An antibody Fv against a Roseobacter DUF3223 protein

The starting design is an antibody Fv that sits against a helix and its neighbouring strands and loops on a DUF3223 domain-containing protein from Roseobacter sp. Nothing here comes from a binding experiment: every structure and every outcome is a prediction.

The target, possibly one domain of the full protein: MARKIPVTVGGIEYESKKDAIEHFKKMLNRYDIGDRVSAGDQAELHELVKRHPEAEARIGTGVESFSVRDGDFGTQCFSITRLDGTTQNFSFRACI

The starting design: VH: QVQLQESGPGLVKPSETLSLTCTVSGYSITSGAYWNWIRQPFGKGLEWMGYINHRGNTNFNPSLKNRVTISRDTSKNQFSLKLSSVTAADTAVYYCARFDPFFENAYWGQGTTVTVSS VL: DIQMTQSPSSLSASVGDRVTITCRASQDIRRLLNWYQQKPGKAPKLLIYYAFRLQSGVPSRFSGSGSGTDYTFTISSLQPEDIATYFCQQGDDLPLTFGGGTKLEIK

Structure prediction before any mutation:
């Protein structure tokens, strides 16, 4: 049986990178552009974004909330609303 | 370090307006967080009354039926509670509290007792 | 409103005992559940957020678990300074609501 490399996000373990990607992809696809992310999903995303290679720059003044916004080429993307009101898209794939 | 202190009258007559102020030190109320009022009637549990956030937006417990107003004075770093048309059921310890998003931090004042009596 | 049912309402235990307190929510709250300690004459202190995360500076003998509607708070080895009332609180939907509390005493 091939070895899988587990991924832990905020104390929740995924058996592989593929499993984590599918989880957050399904989460993203439950929303339309402009939607505010639900409270439970926001808590997961808060732990996820801390894993980003440039987490400090993405988080900025602090995370207030998450939403879904336009991504590249007509896709959608998670977005941070910072405490100062500015926004920042981020790739969930970059956090895994 | 962040400190919150409630102030206001301890005795309020029925039908009048209860008014309390929370003075915040060690952190600006406009920099972040949610600024809450919570009360605890004697022999009962905690009841969330509402908040004002760092941008001035408010949310109130609908169980209080529009009797609650929460406002702020940013120049004094204070936020305030008004509760109109009080009755004996409003007798409680009143707390102000800062809740950060996702509850990674929570800071409470010491509480102040308000008695509603003739 | 989301109702929080906490049990037991009071509990007496000896130093060194394992203590367990439960909260049940009237609907799925997605682990958005906090545990507070309130010592006599003092304001509540946040111990655990998101059902299982320890607040900074909280001793490791405190822990939380659960998902959906059922949540558990545990003190692995009770200490004399743990005399307090403990409350759960949900953060999934407004208004924020609290459990009725558990008064913990030491024999």
């Amino acid at each position: 049986m091939a070895r899988k490399i587990p991924v832990t996000v905020g104390g929740i373990e995924y058996e592989s990178k593929k499993d984590a990607i599918e989880h957050f992809k399904k989460m993203l696809n439950r929303y339309d552009i402009g939607d505010r992310v639900s409270a439970g999903d926001q808590a997961e995303l808060h732990e996820l974004v801390k894993r980003h290679p440039e987490a400090e720059a993405r988080i900025g003044t602090g995370v207030e909330s998450f939403s879904v916004r336009d991504g590249d080429f007509g896709t959608q993307c998670f977005s941070i609303t910072r405490l100062d009101g500015t926004t920042q898209n981020f790739s969930f794939r970059a956090c895994i | 370090q962040v400190q919150l202190q409630e102030s206001g009258p301890g005795l309020v007559k029925p039908s009048e307006t209860l008014s309390l102020t929370c003075t915040v030190s060690g952190y600006s109320i406009t920099s972040g967080a949610y600024w809450n009022w919570i009360r605890q009637p004697f022999g009962k549990g905690l009841e969330w009354m509402g908040y004002i956030n760092h941008r001035g937006n408010t949310n109130f417990n609908p169980s209080l039926k529009n009797r609650v107003t929460i406002s702020r004075d940013t120049s004094k770093n204070q936020f305030s509670l008004k509760l109109s048309s009080v009755t004996a059921a409003d007798t409680a310890v009143y707390y102000c509290a800062r809740f950060d998003p996702f509850f990674e931090n929570a800071y409470w004042g010491q509480g102040t007792t308000v008695t509603v009596s003739s | 409103d989301i109702q929080m049912t906490q049990s037991p309402s009071s509990l007496s235990a000896s130093v060194g005992d394992r203590v367990t307190i439960t909260c049940r929510a009237s609907q799925d709250i997605r682990r958005l559940l906090n545990w507070y300690q309130q010592k006599p004459g003092k304001a509540p202190k946040l111990l655990i957020y998101y059902a299982f995360r320890l607040q900074s500076g909280v001793p490791s003998r405190f822990s939380g678990s659960g998902s959906g509607t059922d949540y558990t708070f545990t003190i692995s080895s009770l200490q004399p300074e743990d005399i307090a009332t403990y409350f759960c609180q949900q953060g999934d939907d407004l208004p924020l609501t609290f459990g009725g509390g558990t008064k913990l005493e030491i024999k």

Numbering runs sequentially along each chain and follows no antibody scheme. Binder residues are marked VH or VL, and unmarked residues belong to the target.

From CDR-H3, VH F102 lies against Q42 and H46 of the helix and against V63 and F66 beside it. VH E104 hydrogen-bonds to H46 and forms a salt bridge with K50, though it also comes close to the negative charge of E47. In CDR-H2, VH H54 hydrogen-bonds to E64, while VH R55 pairs with that same acid and reaches the backbone of R82 and L83.

The light chain follows the helix. VL R30 engages S38, G40 and D41, VL L32 rests on A39, and VL Y50 covers A43. VL F52 meets the loop at G11, and VL R53 links the backbone of G10 to the carboxylate of E47.

Trial 1 makes the swap VL L32→S in CDR-L1, replacing the leucine that rests on A39. Predicted affinity decreases sharply. The variant has no reliable pose from which to read new contacts. The likely reason is that a short, polar serine cannot cover an alanine methyl group as leucine does.

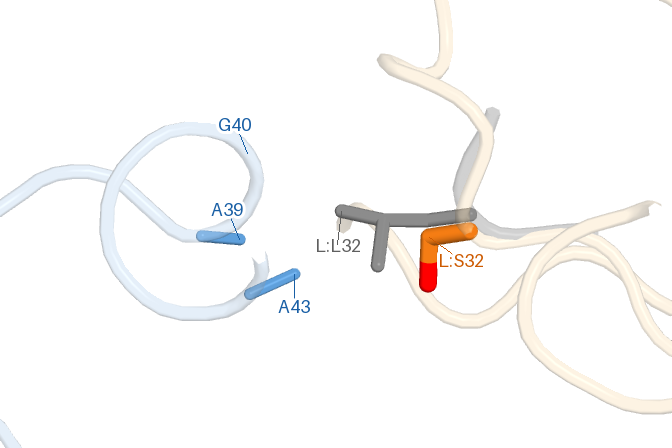
VL L32→S laid onto the starting pose, with the old side chain in gray, the new one in orange, and target A39, G40 and A43 in blue. Each close-up shows one of several predicted models, with close polar atoms joined by dashes; some don't hold up in repeat predictions, and the text doesn't count them.

Trial 2 tries VL R30→H in the same loop. The arginine hydrogen-bonds to S38, lies over G40 and forms a salt bridge with D41. The variant is a poorer predicted binder, and its placement is uncertain. Histidine is shorter and mostly uncharged at neutral pH, so it probably cannot keep the pairing with the aspartate.

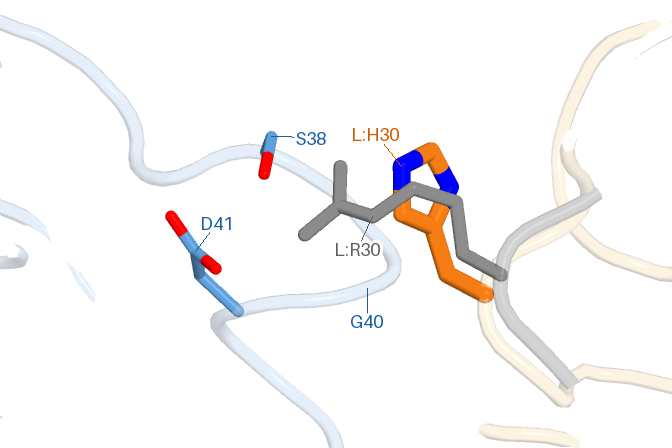
VL R30→H laid onto the starting pose, beside target S38, G40 and D41.

Trial 3 moves to CDR-L2 with VL Y50→R, where the tyrosine covers A43. Computed binding goes down a long way, and the starting sequence remains the working design. No dependable pose emerges. Although there are target acids nearby, a flexible, charged side chain may be a poor cover for the small nonpolar patch at A43.

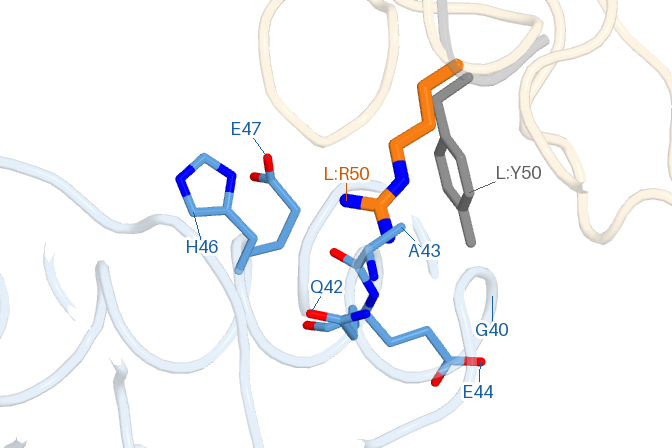
VL Y50→R laid onto the starting pose, with target helix residues including A43, E44 and E47.

Trial 4 combines VH A33→Y in CDR-H1 with VL D92→W in CDR-L3. The alanine has no lasting contact with the target, and the aspartate only grazes A39 and G40. The pair is expected to enhance affinity greatly, and both swaps enter the working design.

VH Y33 now leans on L83, and VL W92 covers A39 and G40. Elsewhere, VL R30 gains a salt bridge to E44 and VL Y50 spreads onto G10 and E47, while VH H54 loses its packing against E64 and VL R53 its packing against G10. The rings plausibly fill unused space on either side of the interface, and removing an aspartate near an acidic helix may also help. This trial cannot divide the credit between the swaps.

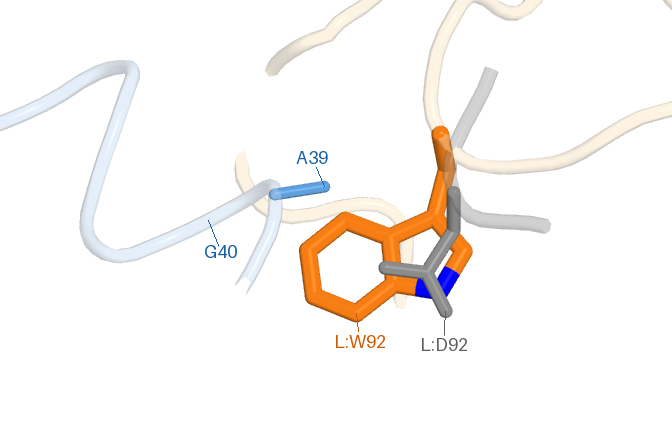
VL D92→W beside target A39 and G40.

Trial 5 pairs VH Y33→S with VH P101→S. The tyrosine touches L83, and the proline, in CDR-H3, sits against E64. This variant is predicted to bind much worse than the working design and cannot be placed with confidence. Serine would offer L83 little surface, and losing the proline could loosen the loop that presents VH F102. Either or both could be responsible.

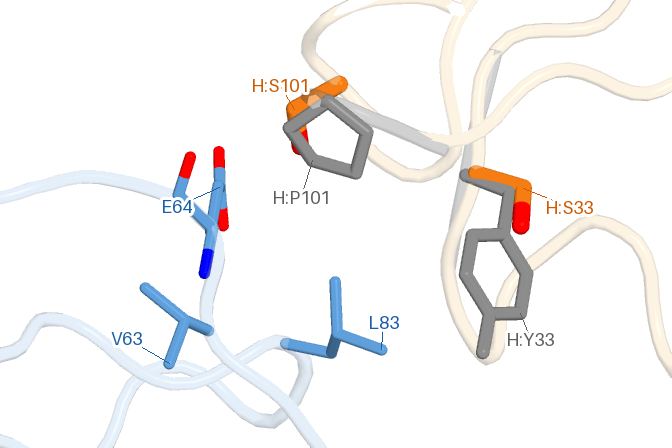
VH Y33→S and VH P101→S laid onto the working design's pose, with target V63, E64 and L83.

Trial 6 changes adjacent CDR-L1 residues, VL R30→H and VL R31→M. The first arginine now lies over G40 and pairs with D41 and E44, whereas the second just brushes G10, G11 and I12. Predicted affinity decreases steeply.

The histidine makes no persistent contact, and the methionine only skims G10. VL Y50 picks up a hydrogen bond to the G10 backbone, and VL R53 comes near the positive charge of K50. The lost salt bridges are the most likely cause, in keeping with trial 2, although the methionine may contribute.

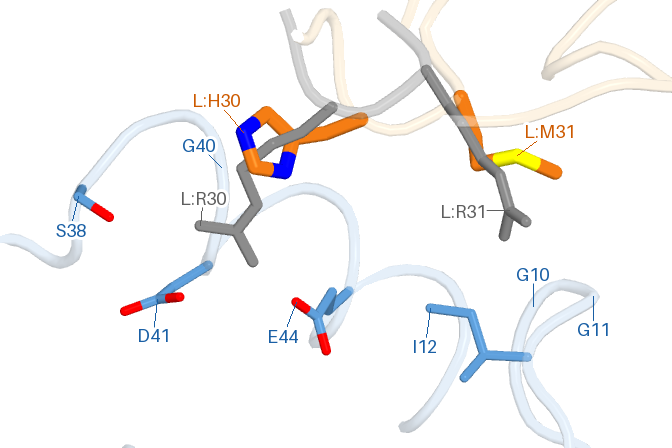
VL R30→H and VL R31→M, with target residues including G10, G40, D41 and E44.

Trial 7 tests VH F102→L. In the working design this phenylalanine nestles among Q42, A43, H46, V63 and F66. The swap is expected to reduce affinity substantially, and it leaves the binding mode unresolved. Leucine is still hydrophobic, which suggests that the site depends on the size and flat shape of the ring as well.

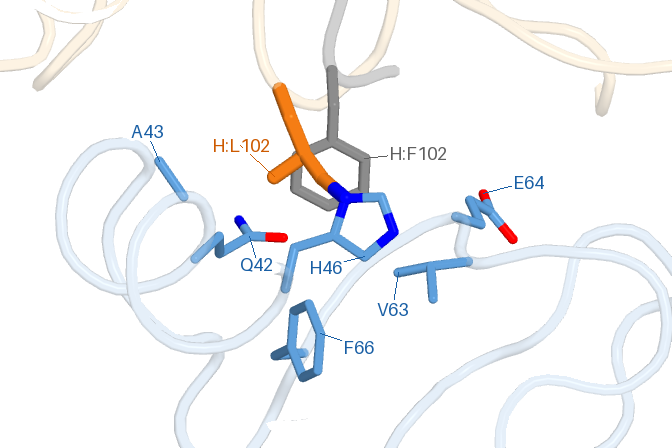
VH F102→L among target Q42, A43, H46, V63, E64 and F66.

Trial 8 makes VH Y33→S alone, taking away the ring that leans on L83. The result is a far poorer predicted binder, with no trustworthy pose. This swap is therefore enough for a large loss even with VH P101 intact. It supports the idea that tyrosine against L83 is useful packing, but leaves the proline's own importance open.

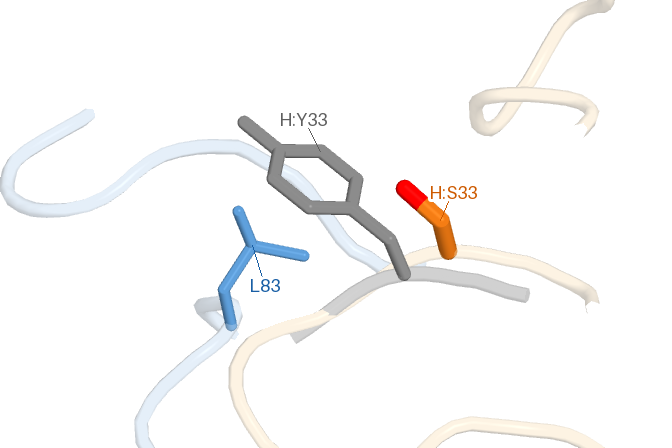
VH Y33→S beside target L83.

Trial 9 joins VH Y27→F in CDR-H1 to VL R30→I. The tyrosine makes only glancing contact with L83, while the arginine engages G40, D41 and E44. Computed binding goes down heavily, and the new contacts cannot be assigned. Isoleucine cannot form salt bridges, so the result fits the earlier losses at VL position 30, though the missing hydroxyl at VH position 27 could also matter.

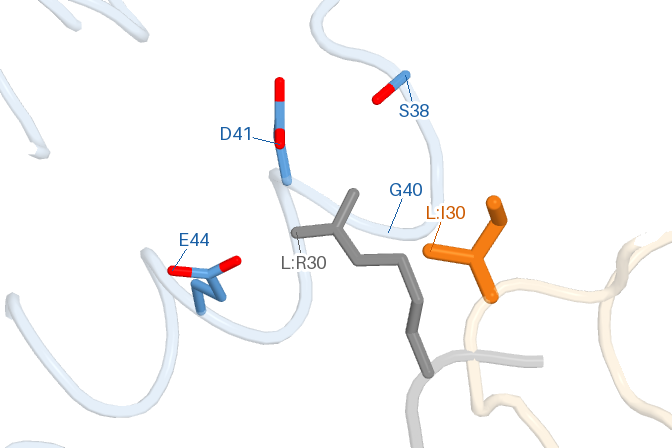
VL R30→I beside target S38, G40, D41 and E44.

Trial 10 introduces VH F102→R, replacing the ring held between the helix and V63 and F66. The variant is predicted to bind far worse, so the working design is still the one from trial 4. The pose is uncertain, but arginine would presumably bring a charge into a partly nonpolar site without reproducing the fit of the phenyl ring.

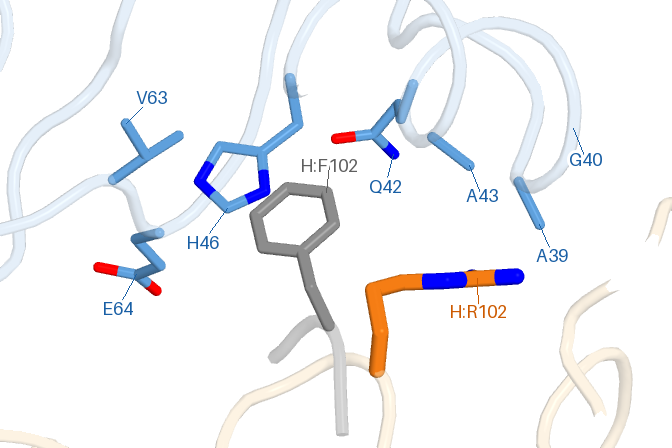
VH F102→R laid onto the working design's pose, with target residues including Q42, A43, H46 and V63.

Trial 11 makes VL G91→S in CDR-L3, at a glycine with no regular contact with the target. Predicted affinity increases, and the serine joins the working design. It has no steady hold on the target either, so the contacts do not explain the gain. One possibility is that it restricts the backbone and steadies the loop carrying VL W92.

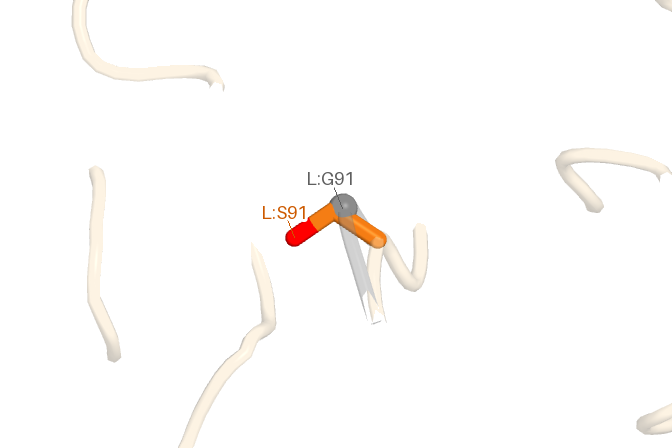
VL G91→S, with no target residue close enough to be drawn.

Trial 12 applies VH F102→T to this updated design, in which the phenylalanine touches Q42, H46, V63 and F66. Computed binding goes down markedly, and the variant finds no well-defined position on the target. Threonine is small, branched and polar, and probably cannot span the distance from the helix to V63 and F66.

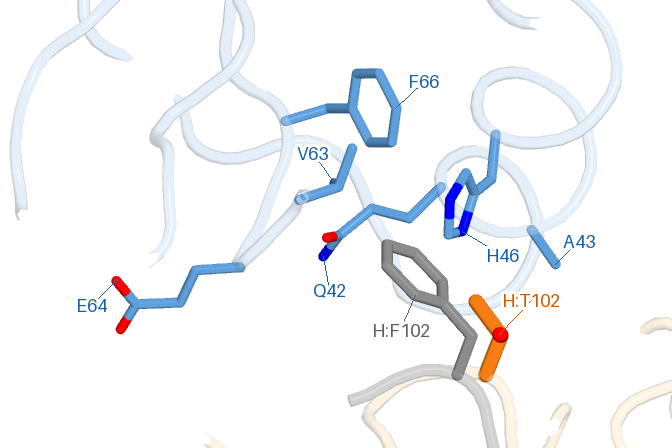
VH F102→T among target Q42, A43, H46, V63, E64 and F66.

Trial 13 revisits VH F102→L, now with VL S91 present and the ring again starting against Q42, H46, V63 and F66. The leucine variant is a much poorer predicted binder here too, and again lacks a reliable pose. Whatever the serine contributes, it does not appear to make up for the missing ring.

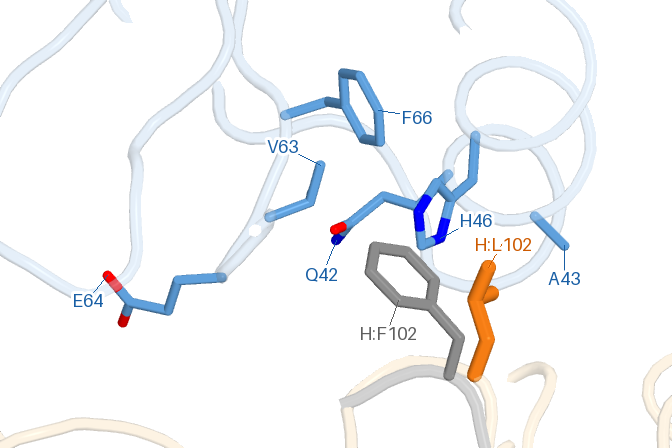
VH F102→L in the design carrying VL S91, with target residues including Q42, H46, V63 and F66.

Trial 14 tries VL Y50→L, at a tyrosine that rests on A43 in the current pose. Predicted affinity is essentially unchanged, and the working design keeps the tyrosine. The leucine lies against E47 instead, and VH E104 gains packing against H46. Taken with the arginine of trial 3, this suggests that the position needs a fairly bulky, uncharged side chain, which need not be aromatic.

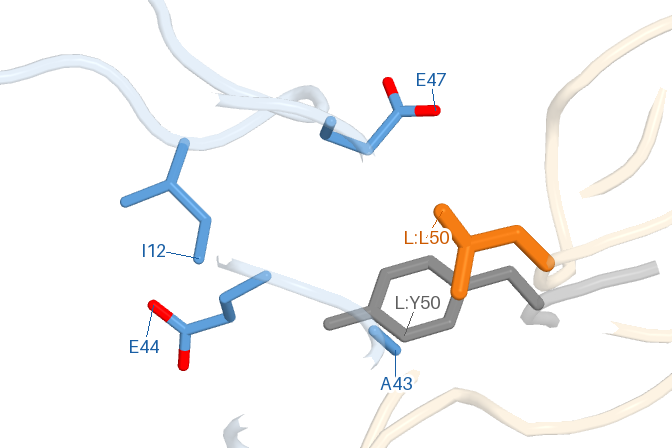
VL Y50→L beside target I12, A43, E44 and E47.

Trial 15 makes VL W92→F, at the tryptophan covering A39 and G40. The variant is predicted to bind better, and the swap is carried forward. Phenylalanine keeps the contact with A39 but gives up G40, so added contact cannot account for the improvement. The smaller ring may simply be easier to seat against this part of the helix.

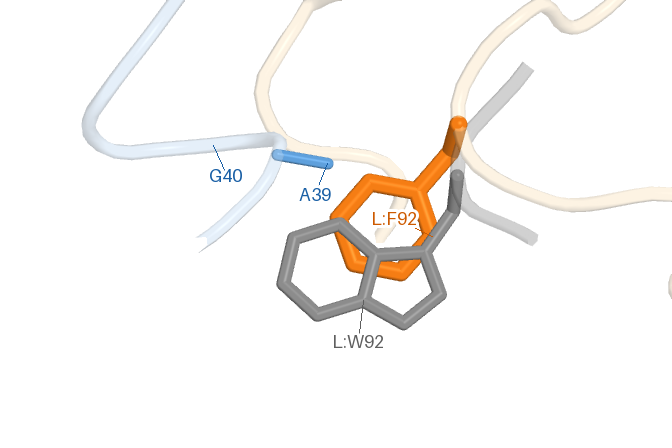
VL W92→F beside target A39 and G40.

The design from trial 15 is the best of the run. It differs from the start by VH A33→Y, VL G91→S and VL D92→F, has a confidently modelled interface, and is a far better predicted binder than the starting Fv.

Its sequence: VH: QVQLQESGPGLVKPSETLSLTCTVSGYSITSGYYWNWIRQPFGKGLEWMGYINHRGNTNFNPSLKNRVTISRDTSKNQFSLKLSSVTAADTAVYYCARFDPFFENAYWGQGTTVTVSS VL: DIQMTQSPSSLSASVGDRVTITCRASQDIRRLLNWYQQKPGKAPKLLIYYAFRLQSGVPSRFSGSGSGTDYTFTISSLQPEDIATYFCQQSFDLPLTFGGGTKLEIK

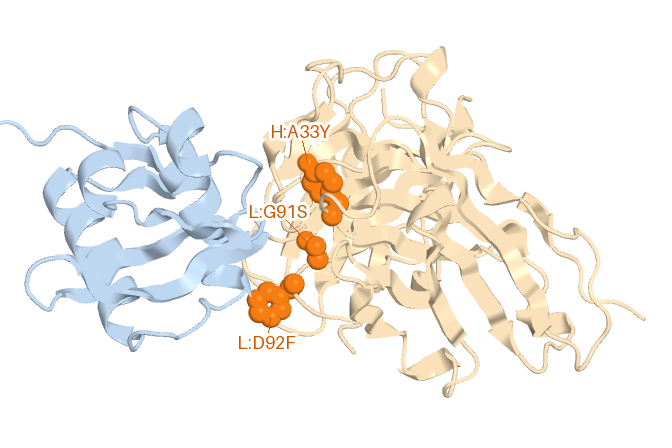
The whole final complex, with the target in pale blue, the binder in pale orange, and the side chains that differ from the start as orange spheres.

Against this target, the predictions favor a phenylalanine at VH position 102, set among Q42, A43, H46, V63 and F66, and an arginine at VL position 30 to meet D41 and E44. They favor nonpolar cover for the small residues of the helix: leucine at VL 32, tyrosine or leucine at VL 50, and an aromatic ring at VL 92, with phenylalanine ahead of tryptophan. Tyrosine at VH 33 extends the packing to L83, and serine is preferred to glycine at VL 91, probably for an indirect reason. The polar contacts of VH H54 and VH R55 with E64, VH E104 with H46 and K50, and VL R53 with E47 persist in the final model, although no trial tests them.

The changes to avoid, on these predictions, are shrinking VL L32 or VH Y33 to serine, removing the positive charge at VL 30, putting arginine over A43 at VL 50, and trading the ring of VH F102 for an aliphatic, small polar or positively charged side chain.